# Nanobody design against a Vulcanisaeta ACT domain protein

The starting design was a nanobody (VHH) that sat across strands and neighbouring helices of its target, an amino acid-binding ACT domain protein from Vulcanisaeta. All structures and binding outcomes here were computed, and none was measured experimentally.

Target sequence, possibly a single domain: MSTGANFLRMIEDMQRLFTKLYDLAMTIQGGVFIIHVAIPNEPGTLGRVLTTIEAATGLNLLLAYAYGWPGEAIGYALLVYPAGNSDEMGKKLVEASKSAGAIILGAYKIENKML

Starting design: QVQLQESGGGLVQAGGSLRLSCTTSGFTFGSGGVSWFRQAPGEEREFVGAIIEFGGRTYYADSVKGRFTISRDNAKNTFYLQMNSLKTEDTAVYYCAAQDIFVSDPSSESNYDYWGQGTQVTVSS

Backbone model:
């Protein structure tokens, strides 16, 4: 098992992720919310978290990227949702994520305003 | 690194059934989803169906809904496309595709970064 191969895979994943995030941020009206979460690294946990967020907010998930190391107790995810014109929905998103058992590592809004 | 391999293609009579398999390897975490696409000679590649990792939700093109079923076997890292009531218009090369970064609209082929080589399905009258 090569440490160099793992590093190269991480770089490739980041490049693909950045490209997809850029496309969403540039095309989604009102921009996007991005939340960075830590969750238990157990089967089905991400699915339950996403279902809970959808039920509480009504927002459609645009992108999800889960990552972590095998055998680690904690996994991580970046979740992207449409932002619209309301910062209040961003707060609901964070609250719903916490209620679903996620630890918030960061929450960001990227705007794409029509001029 | 990430590899997809289709199998199970072949020749079948109209009205018959066939099951395709897609074996995945090299994912560090579960995929965001696996889909099947097909391409007939001289046509654009078209969406057949998808299964997404969270919740196991499935999606199908209208042309195959009710006839085709996607399922997964997590123990074998394998996804299946069960095709029933096959028609001559189902003749195509079938591809499996995977995403490890889920992006909405599972029917868009540009959202899948990993592709198999394809397996031929031929439905004779």
């Amino acid at each position: 098992m090569s440490t160099g191969a793992n590093f190269l895979r991480m770089i490739e994943d980041m490049q693909r992720l950045f490209t997809k995030l850029y496309d969403l941020a540039m095309t989604i009206q009102g921009g996007v919310f991005i939340i960075h979460v830590a969750i238990p690294n157990e089967p089905g946990t991400l699915g339950r978290v996403l279902t809970t967020i959808e039920a509480a907010t009504g927002l459609n998930l645009l992108l999800a990227y889960a990552y972590g190391w095998p055998g680690e107790a904690i996994g991580y995810a970046l979740l992207v949702y449409p932002a619209g014109n309301s910062d209040e929905m961003g707060k609901k998103l964070v609250e719903a994520s916490k209620s679903a058992g996620a630890i918030i590592l960061g929450a960001y809004k990227i705007e794409n305003k029509m001029l | 690194q990430v590899q997809l391999q289709e199998s199970g293609g072949g020749l079948v009579q109209a009205g018959g059934s066939l099951r395709l398999s897609c074996t995945t390897s090299g994912f560090t975490f579960g995929s965001g989803g696996v889909s099947w696409f097909r391409q007939a000679p001289g046509e654009e590649r078209e969406f057949v169906g998808a299964i997404i990792e969270f919740g196991g939700r499935t999606y199908y093109a209208d042309s195959v809904k009710g006839r085709f079923t996607i399922s997964r076997d997590n123990a074998k890292n394998t996804f299946y496309l069960q095709m029933n009531s096959l028609k001559t218009e189902d003749t195509a090369v079938y591809y499996c595709a995977a995403q490890d970064i889920f992006v909405s609209d599972p029917s868009s082929e540009s959202n899948y970064d990993y592709w198999g080589q394809g397996t031929q399905v031929t439905v004779s009258s």

Numbering is sequential along each chain, with no antibody scheme. CDR3 made most of the interface. Binder I101 lay among target R16, L17, K20, L63 and Y65, between helix and strand. Binder F102 and S104 formed backbone hydrogen bonds with target A64 and L62, respectively, while binder V103 rested against target K20 and L63. Binder D100, D113 and Y114 gathered around target R16, and F54 in CDR2 touched target L50 and L61.

Each step was made from the baseline, the best design so far, and compared with it.

1. S104I+D113S+Y114D was predicted to impair binding severely. The variant had no reliable placement on the target. In the baseline, binder S104 had touched target L62, binder D113 had formed salt bridges with target R16 and K20, and binder Y114 had hydrogen-bonded to that arginine. Losing those polar interactions was a plausible cause, although the substitutions were not separated.

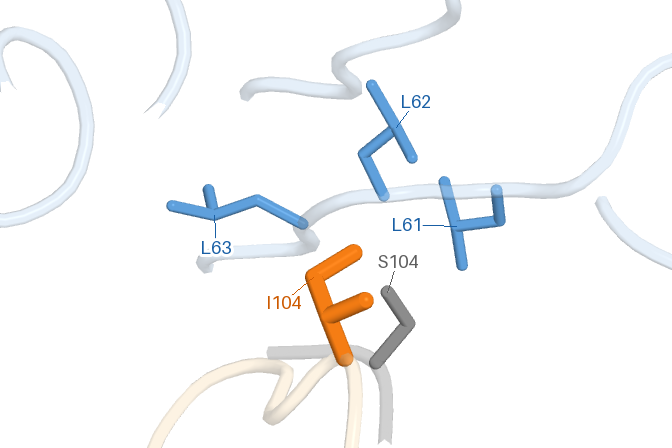
S104I overlaid on the earlier pose near target L61, L62 and L63, with the old side chain gray, the new one orange and target residues blue. Only one of the repeated predictions is pictured each time, with dashes for its possible hydrogen bonds; the text goes by what most predictions agree on, which may be fewer bonds.

2. I101N had a strongly negative predicted effect, and no dependable complex emerged. Asparagine is close to isoleucine in size but carries a polar amide, which probably suited the hydrophobic surface of target L17, L63 and Y65 poorly.

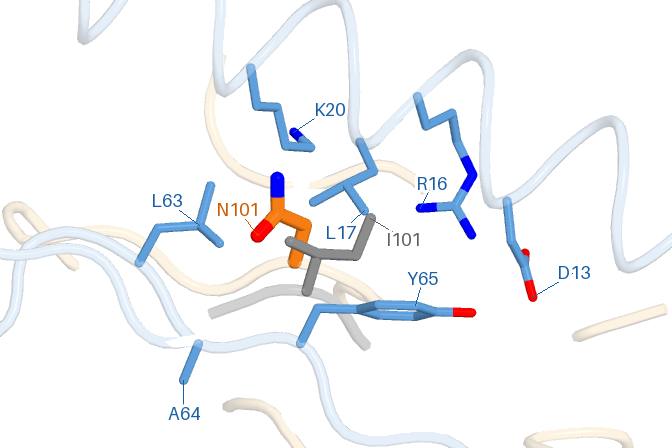
I101N overlaid on the earlier pose, among target R16, L17, K20, L63 and Y65.

3. F102Y was predicted to improve binding and became part of the baseline. Tyrosine kept the phenylalanine's contacts with target L61 and L63 and its backbone hydrogen bond to target A64, and now also packed against that alanine. No hydrogen bond to the target appeared for the added hydroxyl, so the gain may have come from a closer fit along the strand.

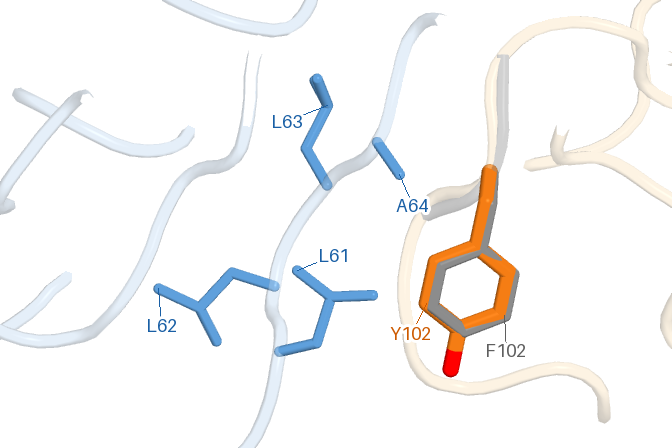
F102Y beside target L61, L62, L63 and A64.

4. For S31W+Y102T+Y114D, the predicted effect was large and negative. The binder's position became uncertain. Its S31 had hydrogen-bonded to the backbone of target A64, where tryptophan may have been too bulky. The other substitutions removed the ring lying on target L61 and L63 and the tyrosine bonded to target R16, so any of them could have contributed.

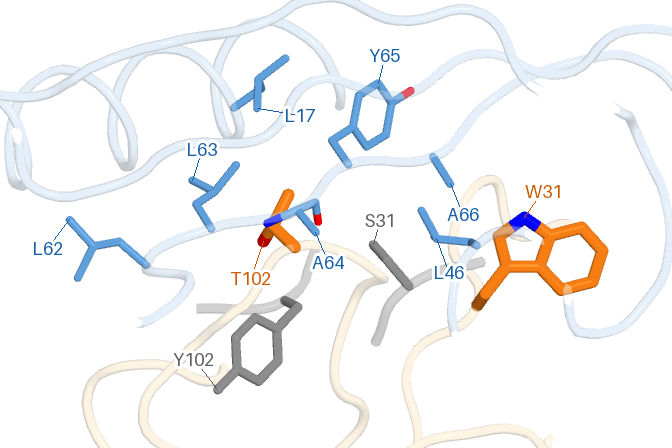
S31W and Y102T overlaid on the earlier pose, with target L17, L46 and L62 to A66.

5. D113W was predicted to weaken binding greatly, leaving no well-defined complex. The aspartate had paired with both R16 and K20 on the target. A large, neutral tryptophan cannot form salt bridges, which suggested that this basic patch needed a compact acidic partner.

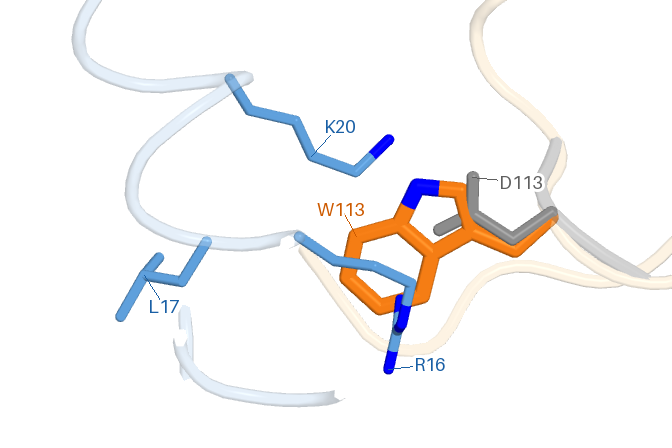
D113W overlaid on the earlier pose, near target R16, L17 and K20.

6. I101F sharply impaired predicted binding. The variant could not be placed with confidence, even though phenylalanine is also hydrophobic. Its broad, rigid ring probably did not fit the space that isoleucine had filled between target L17, L63 and Y65.

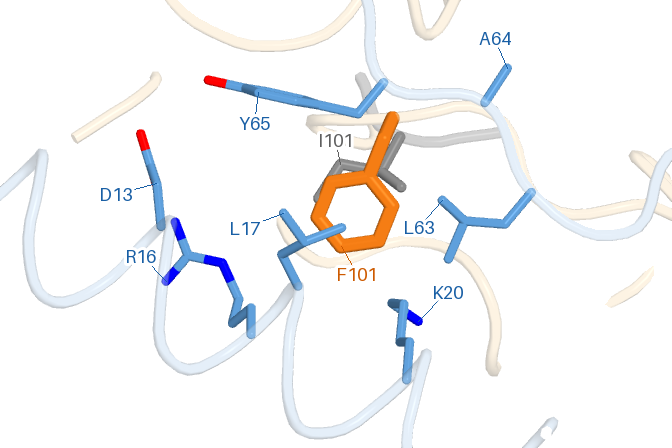
I101F among target R16, L17, K20, L63 and Y65.

7. G30R had a positive predicted effect and was carried forward. In CDR1, the glycine had only grazed target A66, whereas arginine lay against both A66 and Y67. The long side chain seemed to help by extending the interface along the strand, since it formed no salt bridge with the target.

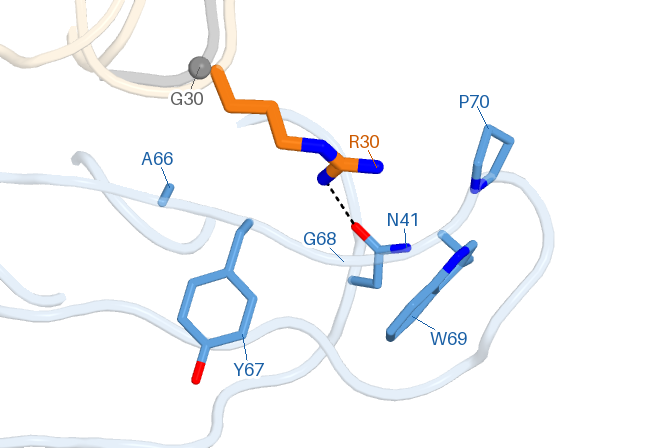
G30R beside target A66, Y67, G68 and W69.

8. I101L was predicted to impair binding heavily, and no trustworthy binding arrangement was found. Leucine has the same atoms as isoleucine but branches one carbon farther from the backbone. The result suggested that the site between the target's helix and strand was sensitive to shape even at equal size.

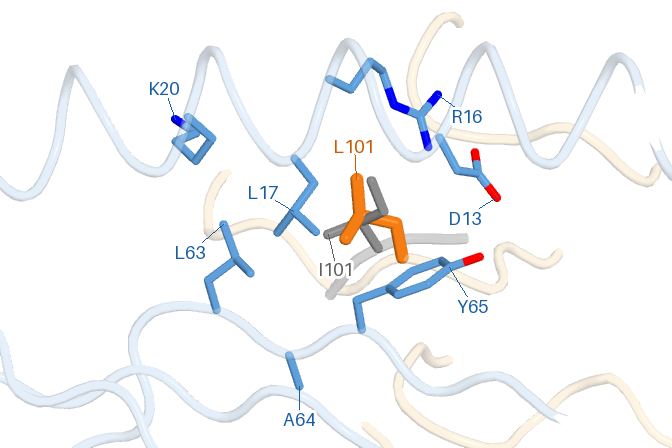
I101L with target R16, L17, K20, L63 and Y65.

9. The predicted effect of Y114L was strongly negative. Tyrosine had hydrogen-bonded to target R16, while leucine, which lacks a polar side-chain group, made no lasting contact with the target. Binder D113 also stopped packing against that arginine, so the tyrosine may have helped to organize the polar cluster.

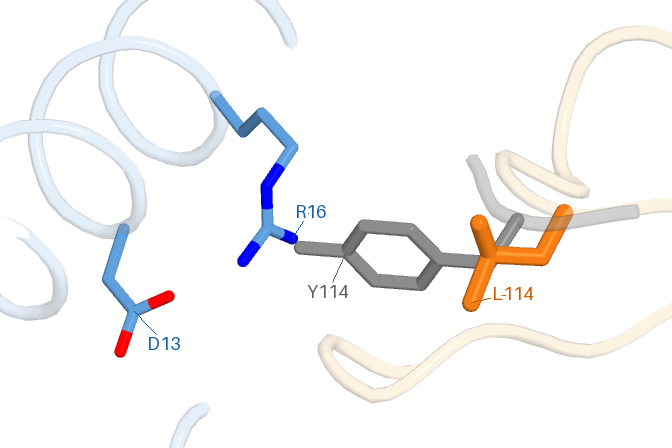
Y114L near target D13 and R16.

10. R30G+Y102F+P106I caused a large drop in predicted binding. Glycine gave up the arginine's packing on target A66 and Y67 and only brushed target L46 and A66. Phenylalanine kept the strand contacts, and binder position 106 had no persistent contact before or after. Undoing both earlier gains probably mattered, but an effect of losing the rigid proline could not be excluded.

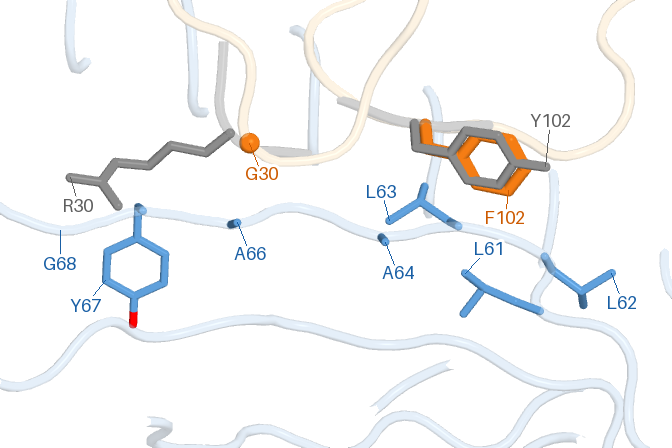
Y102F and R30G with target L61 to A64 and A66 to G68.

11. S31A+V103M+S104F was predicted to improve binding, and all three substitutions joined the baseline. Alanine kept contact with target A64 but lost the serine's hydrogen bonds to the target backbone and its packing on Y65 and A66. Methionine retained the valine's contacts with target K20 and L63 and also reached L24. Phenylalanine, like the serine it replaced, lay against target L62 and bonded to it through the backbone. Greater hydrophobic coverage may have outweighed the lost hydrogen bonds, though no single substitution could be credited.

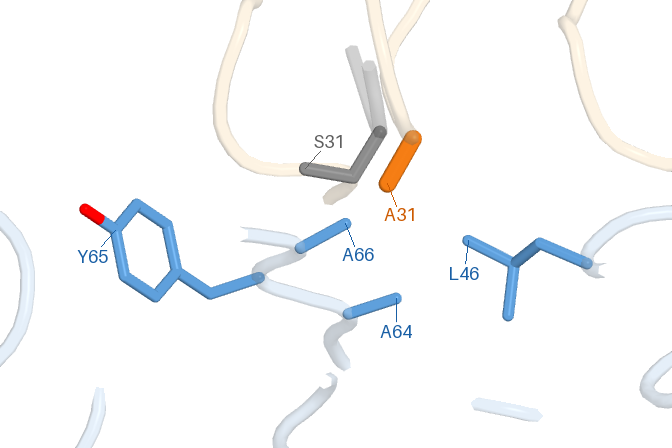
S31A beside target L46, A64, Y65 and A66.

12. With A31I+D100R+D113E, predicted binding fell steeply. Isoleucine added a contact with target L46. Arginine exchanged a salt bridge to target R16 for one to D13 and sat near the like charge of target R9, while glutamate bridged to target K20 alone. Elsewhere, binder I101 and N111 gained contacts, but binder R30 lost its packing on target A66, Y67 and G68. The gains apparently did not offset this and the loss of both salt bridges to target R16.

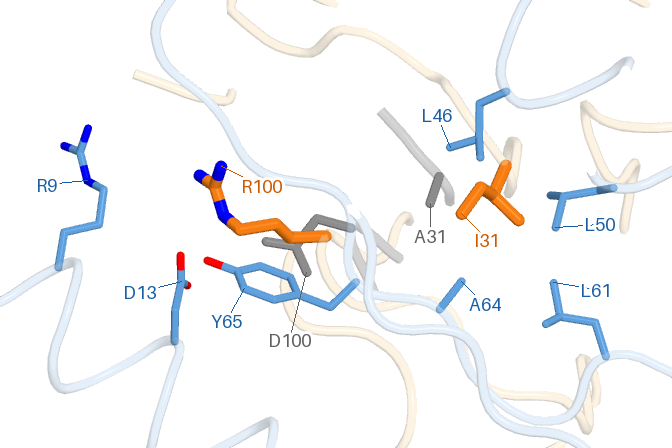
A31I and D100R with target R9, D13, L46 and A64.

13. A31R was predicted to impair binding severely, with no settled position for the binder. The alanine had sat against target A64. A long, charged arginine probably found neither room nor a suitable partner in that largely hydrophobic spot.

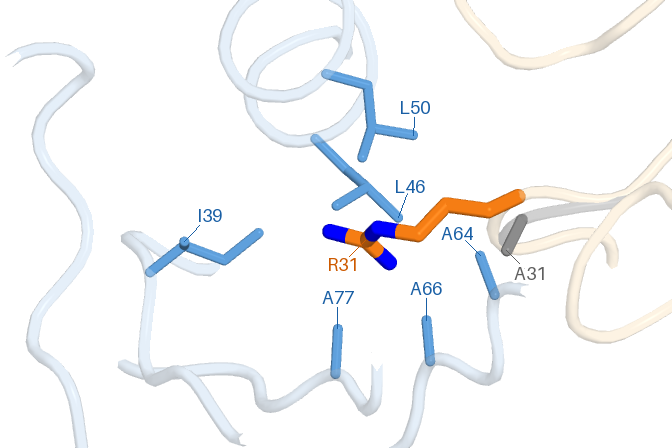
A31R overlaid on the earlier pose, near target I39, L46, L50, A64 and A66.

14. I101A had a large negative effect on predicted binding and gave no reliable complex. A lone methyl group presumably could not span the gap from target L17 to L63 and Y65, leaving the middle of the interface underfilled.

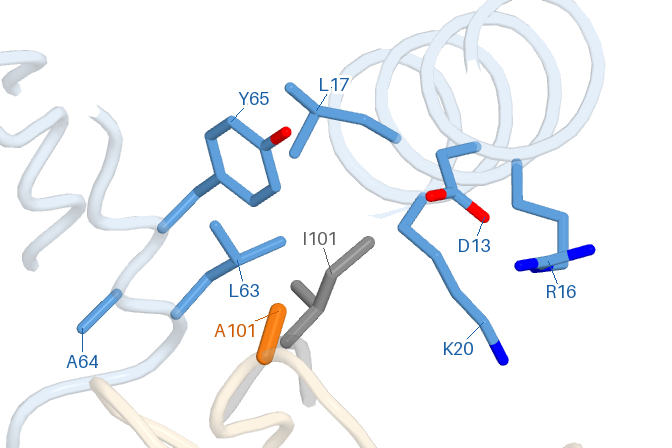
I101A among target R16, L17, K20, L63 and Y65.

15. I101D was expected to impair binding greatly, and its placement was unresolved. Although target R16 and K20 offered positive charge nearby, aspartate would also have faced target L17 and L63. Burying a carboxylate there while giving up the isoleucine's packing was probably too costly.

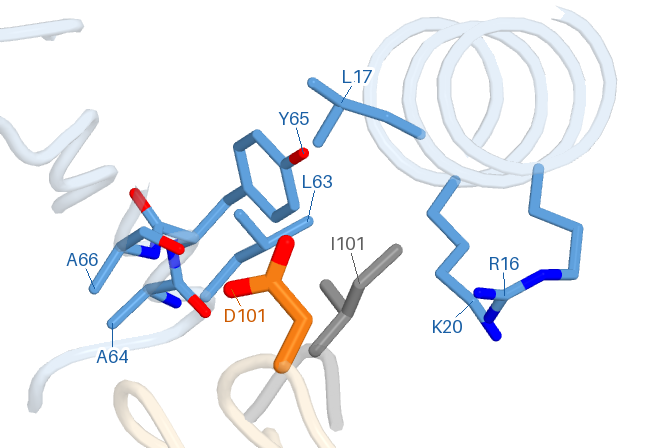
I101D overlaid on the earlier pose, with target R16, L17, K20, L63 and Y65.

16. For R30L+I101L+Y102H, the predicted effect was strongly negative. No convincing complex formed. Leucine could not reproduce the hydrogen bond from binder R30 to the backbone of target G68, and histidine offered the target strand a smaller, more polar ring. I101L alone had been enough to unsettle the complex in step 8, so little could be inferred about the other two.

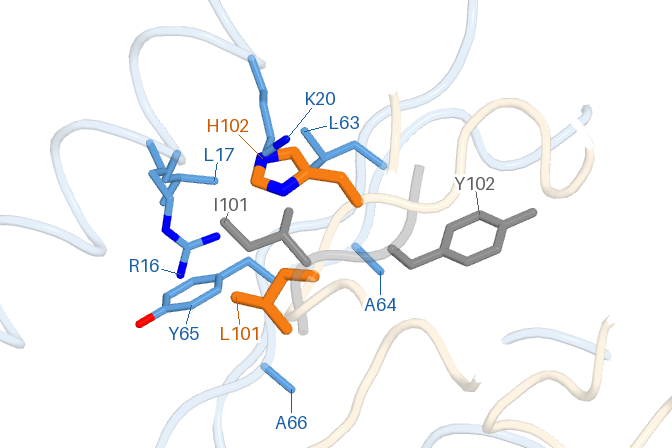
I101L and Y102H overlaid on the earlier pose, near target R16, L17, K20 and L63 to A66.

17. D100Y greatly impaired predicted binding. The aspartate had formed a salt bridge with target R16 while lying close to the like charge of target D13. Tyrosine packed against D13 but lost the bridge, and binder R30 no longer packed on target G68. The salt bridge was apparently worth more than relief from the repulsion.

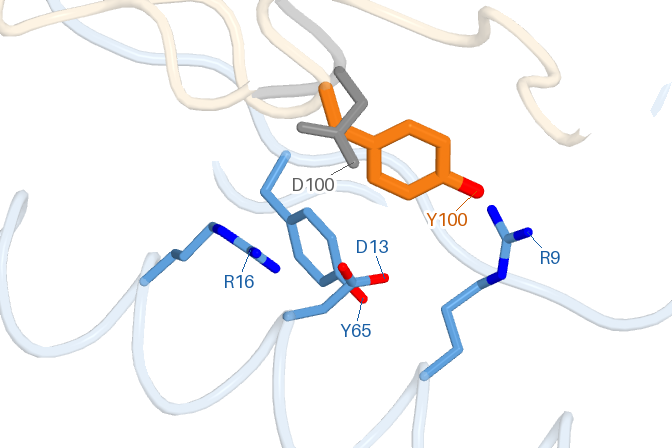
D100Y beside target R9, D13, R16 and Y65.

18. E53Q+D100E+D113E was predicted to impair binding by a wide margin. Both new glutamates kept the aspartates' salt bridges, and binder E100 added one to target R9. Binder position 53 had no stable target contact in either form. The contacts did not explain this result.

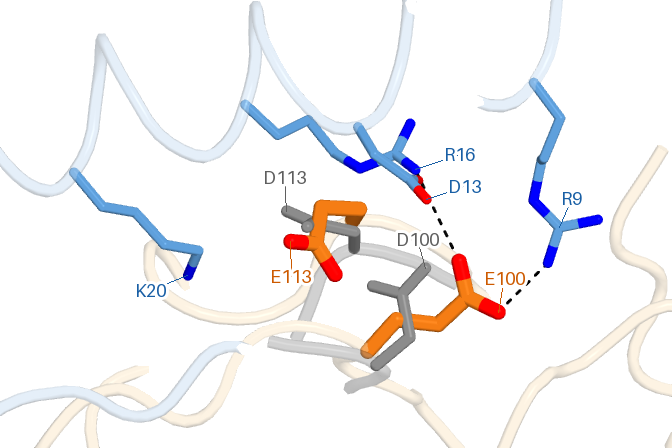
D100E and D113E with target R9, D13, R16 and K20.

19. Y102K had a strongly negative predicted effect, and the binder could not be positioned reliably. Tyrosine had covered target L61 through A64. A flexible, charged lysine was probably a poor replacement for a flat ring on this leucine-rich surface.

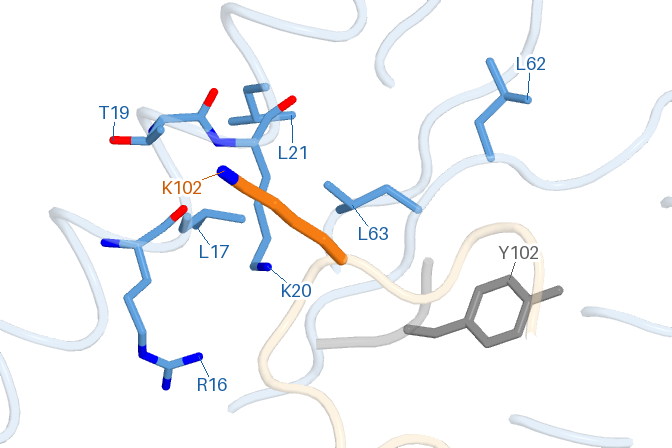
Y102K overlaid on the earlier pose, near target L17, K20, L62 and L63.

The best design came from step 11 and carried G30R+S31A+F102Y+V103M+S104F. It was predicted to bind far better than the start, with a confidently modelled interface that also included a salt bridge from binder R57 to target E54.

Final design: QVQLQESGGGLVQAGGSLRLSCTTSGFTFRAGGVSWFRQAPGEEREFVGAIIEFGGRTYYADSVKGRFTISRDNAKNTFYLQMNSLKTEDTAVYYCAAQDIYMFDPSSESNYDYWGQGTQVTVSS

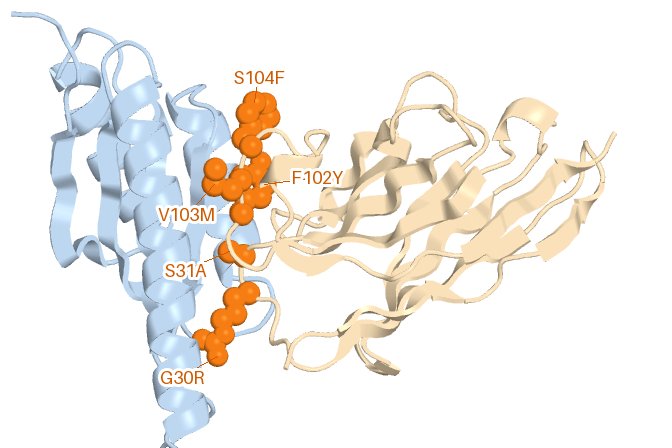
The whole final complex, with the target pale blue, the binder pale orange and side chains that differ from the start as orange spheres.

The predictions favored a binder whose CDR3 paired with the target strand through the backbones of positions 102 and 104 and placed isoleucine at 101. Smaller, larger, polar and differently branched replacements for that isoleucine all fared badly. Binder position 102 did best with tyrosine, ahead of phenylalanine and far ahead of lysine. Methionine at 103, phenylalanine at 104 and alanine at 31 were favored as a set, and arginine at 30 extended the contact to target A66 through G68. Around target R16 and K20, the preferred partners were binder D100, D113 and Y114. Binder F54 and R57 also made contacts but were never varied. The predictions argued against bulky residues at binder position 31, against removing the acids or the tyrosine facing target R16, and against assuming that extra salt bridges would make a better design.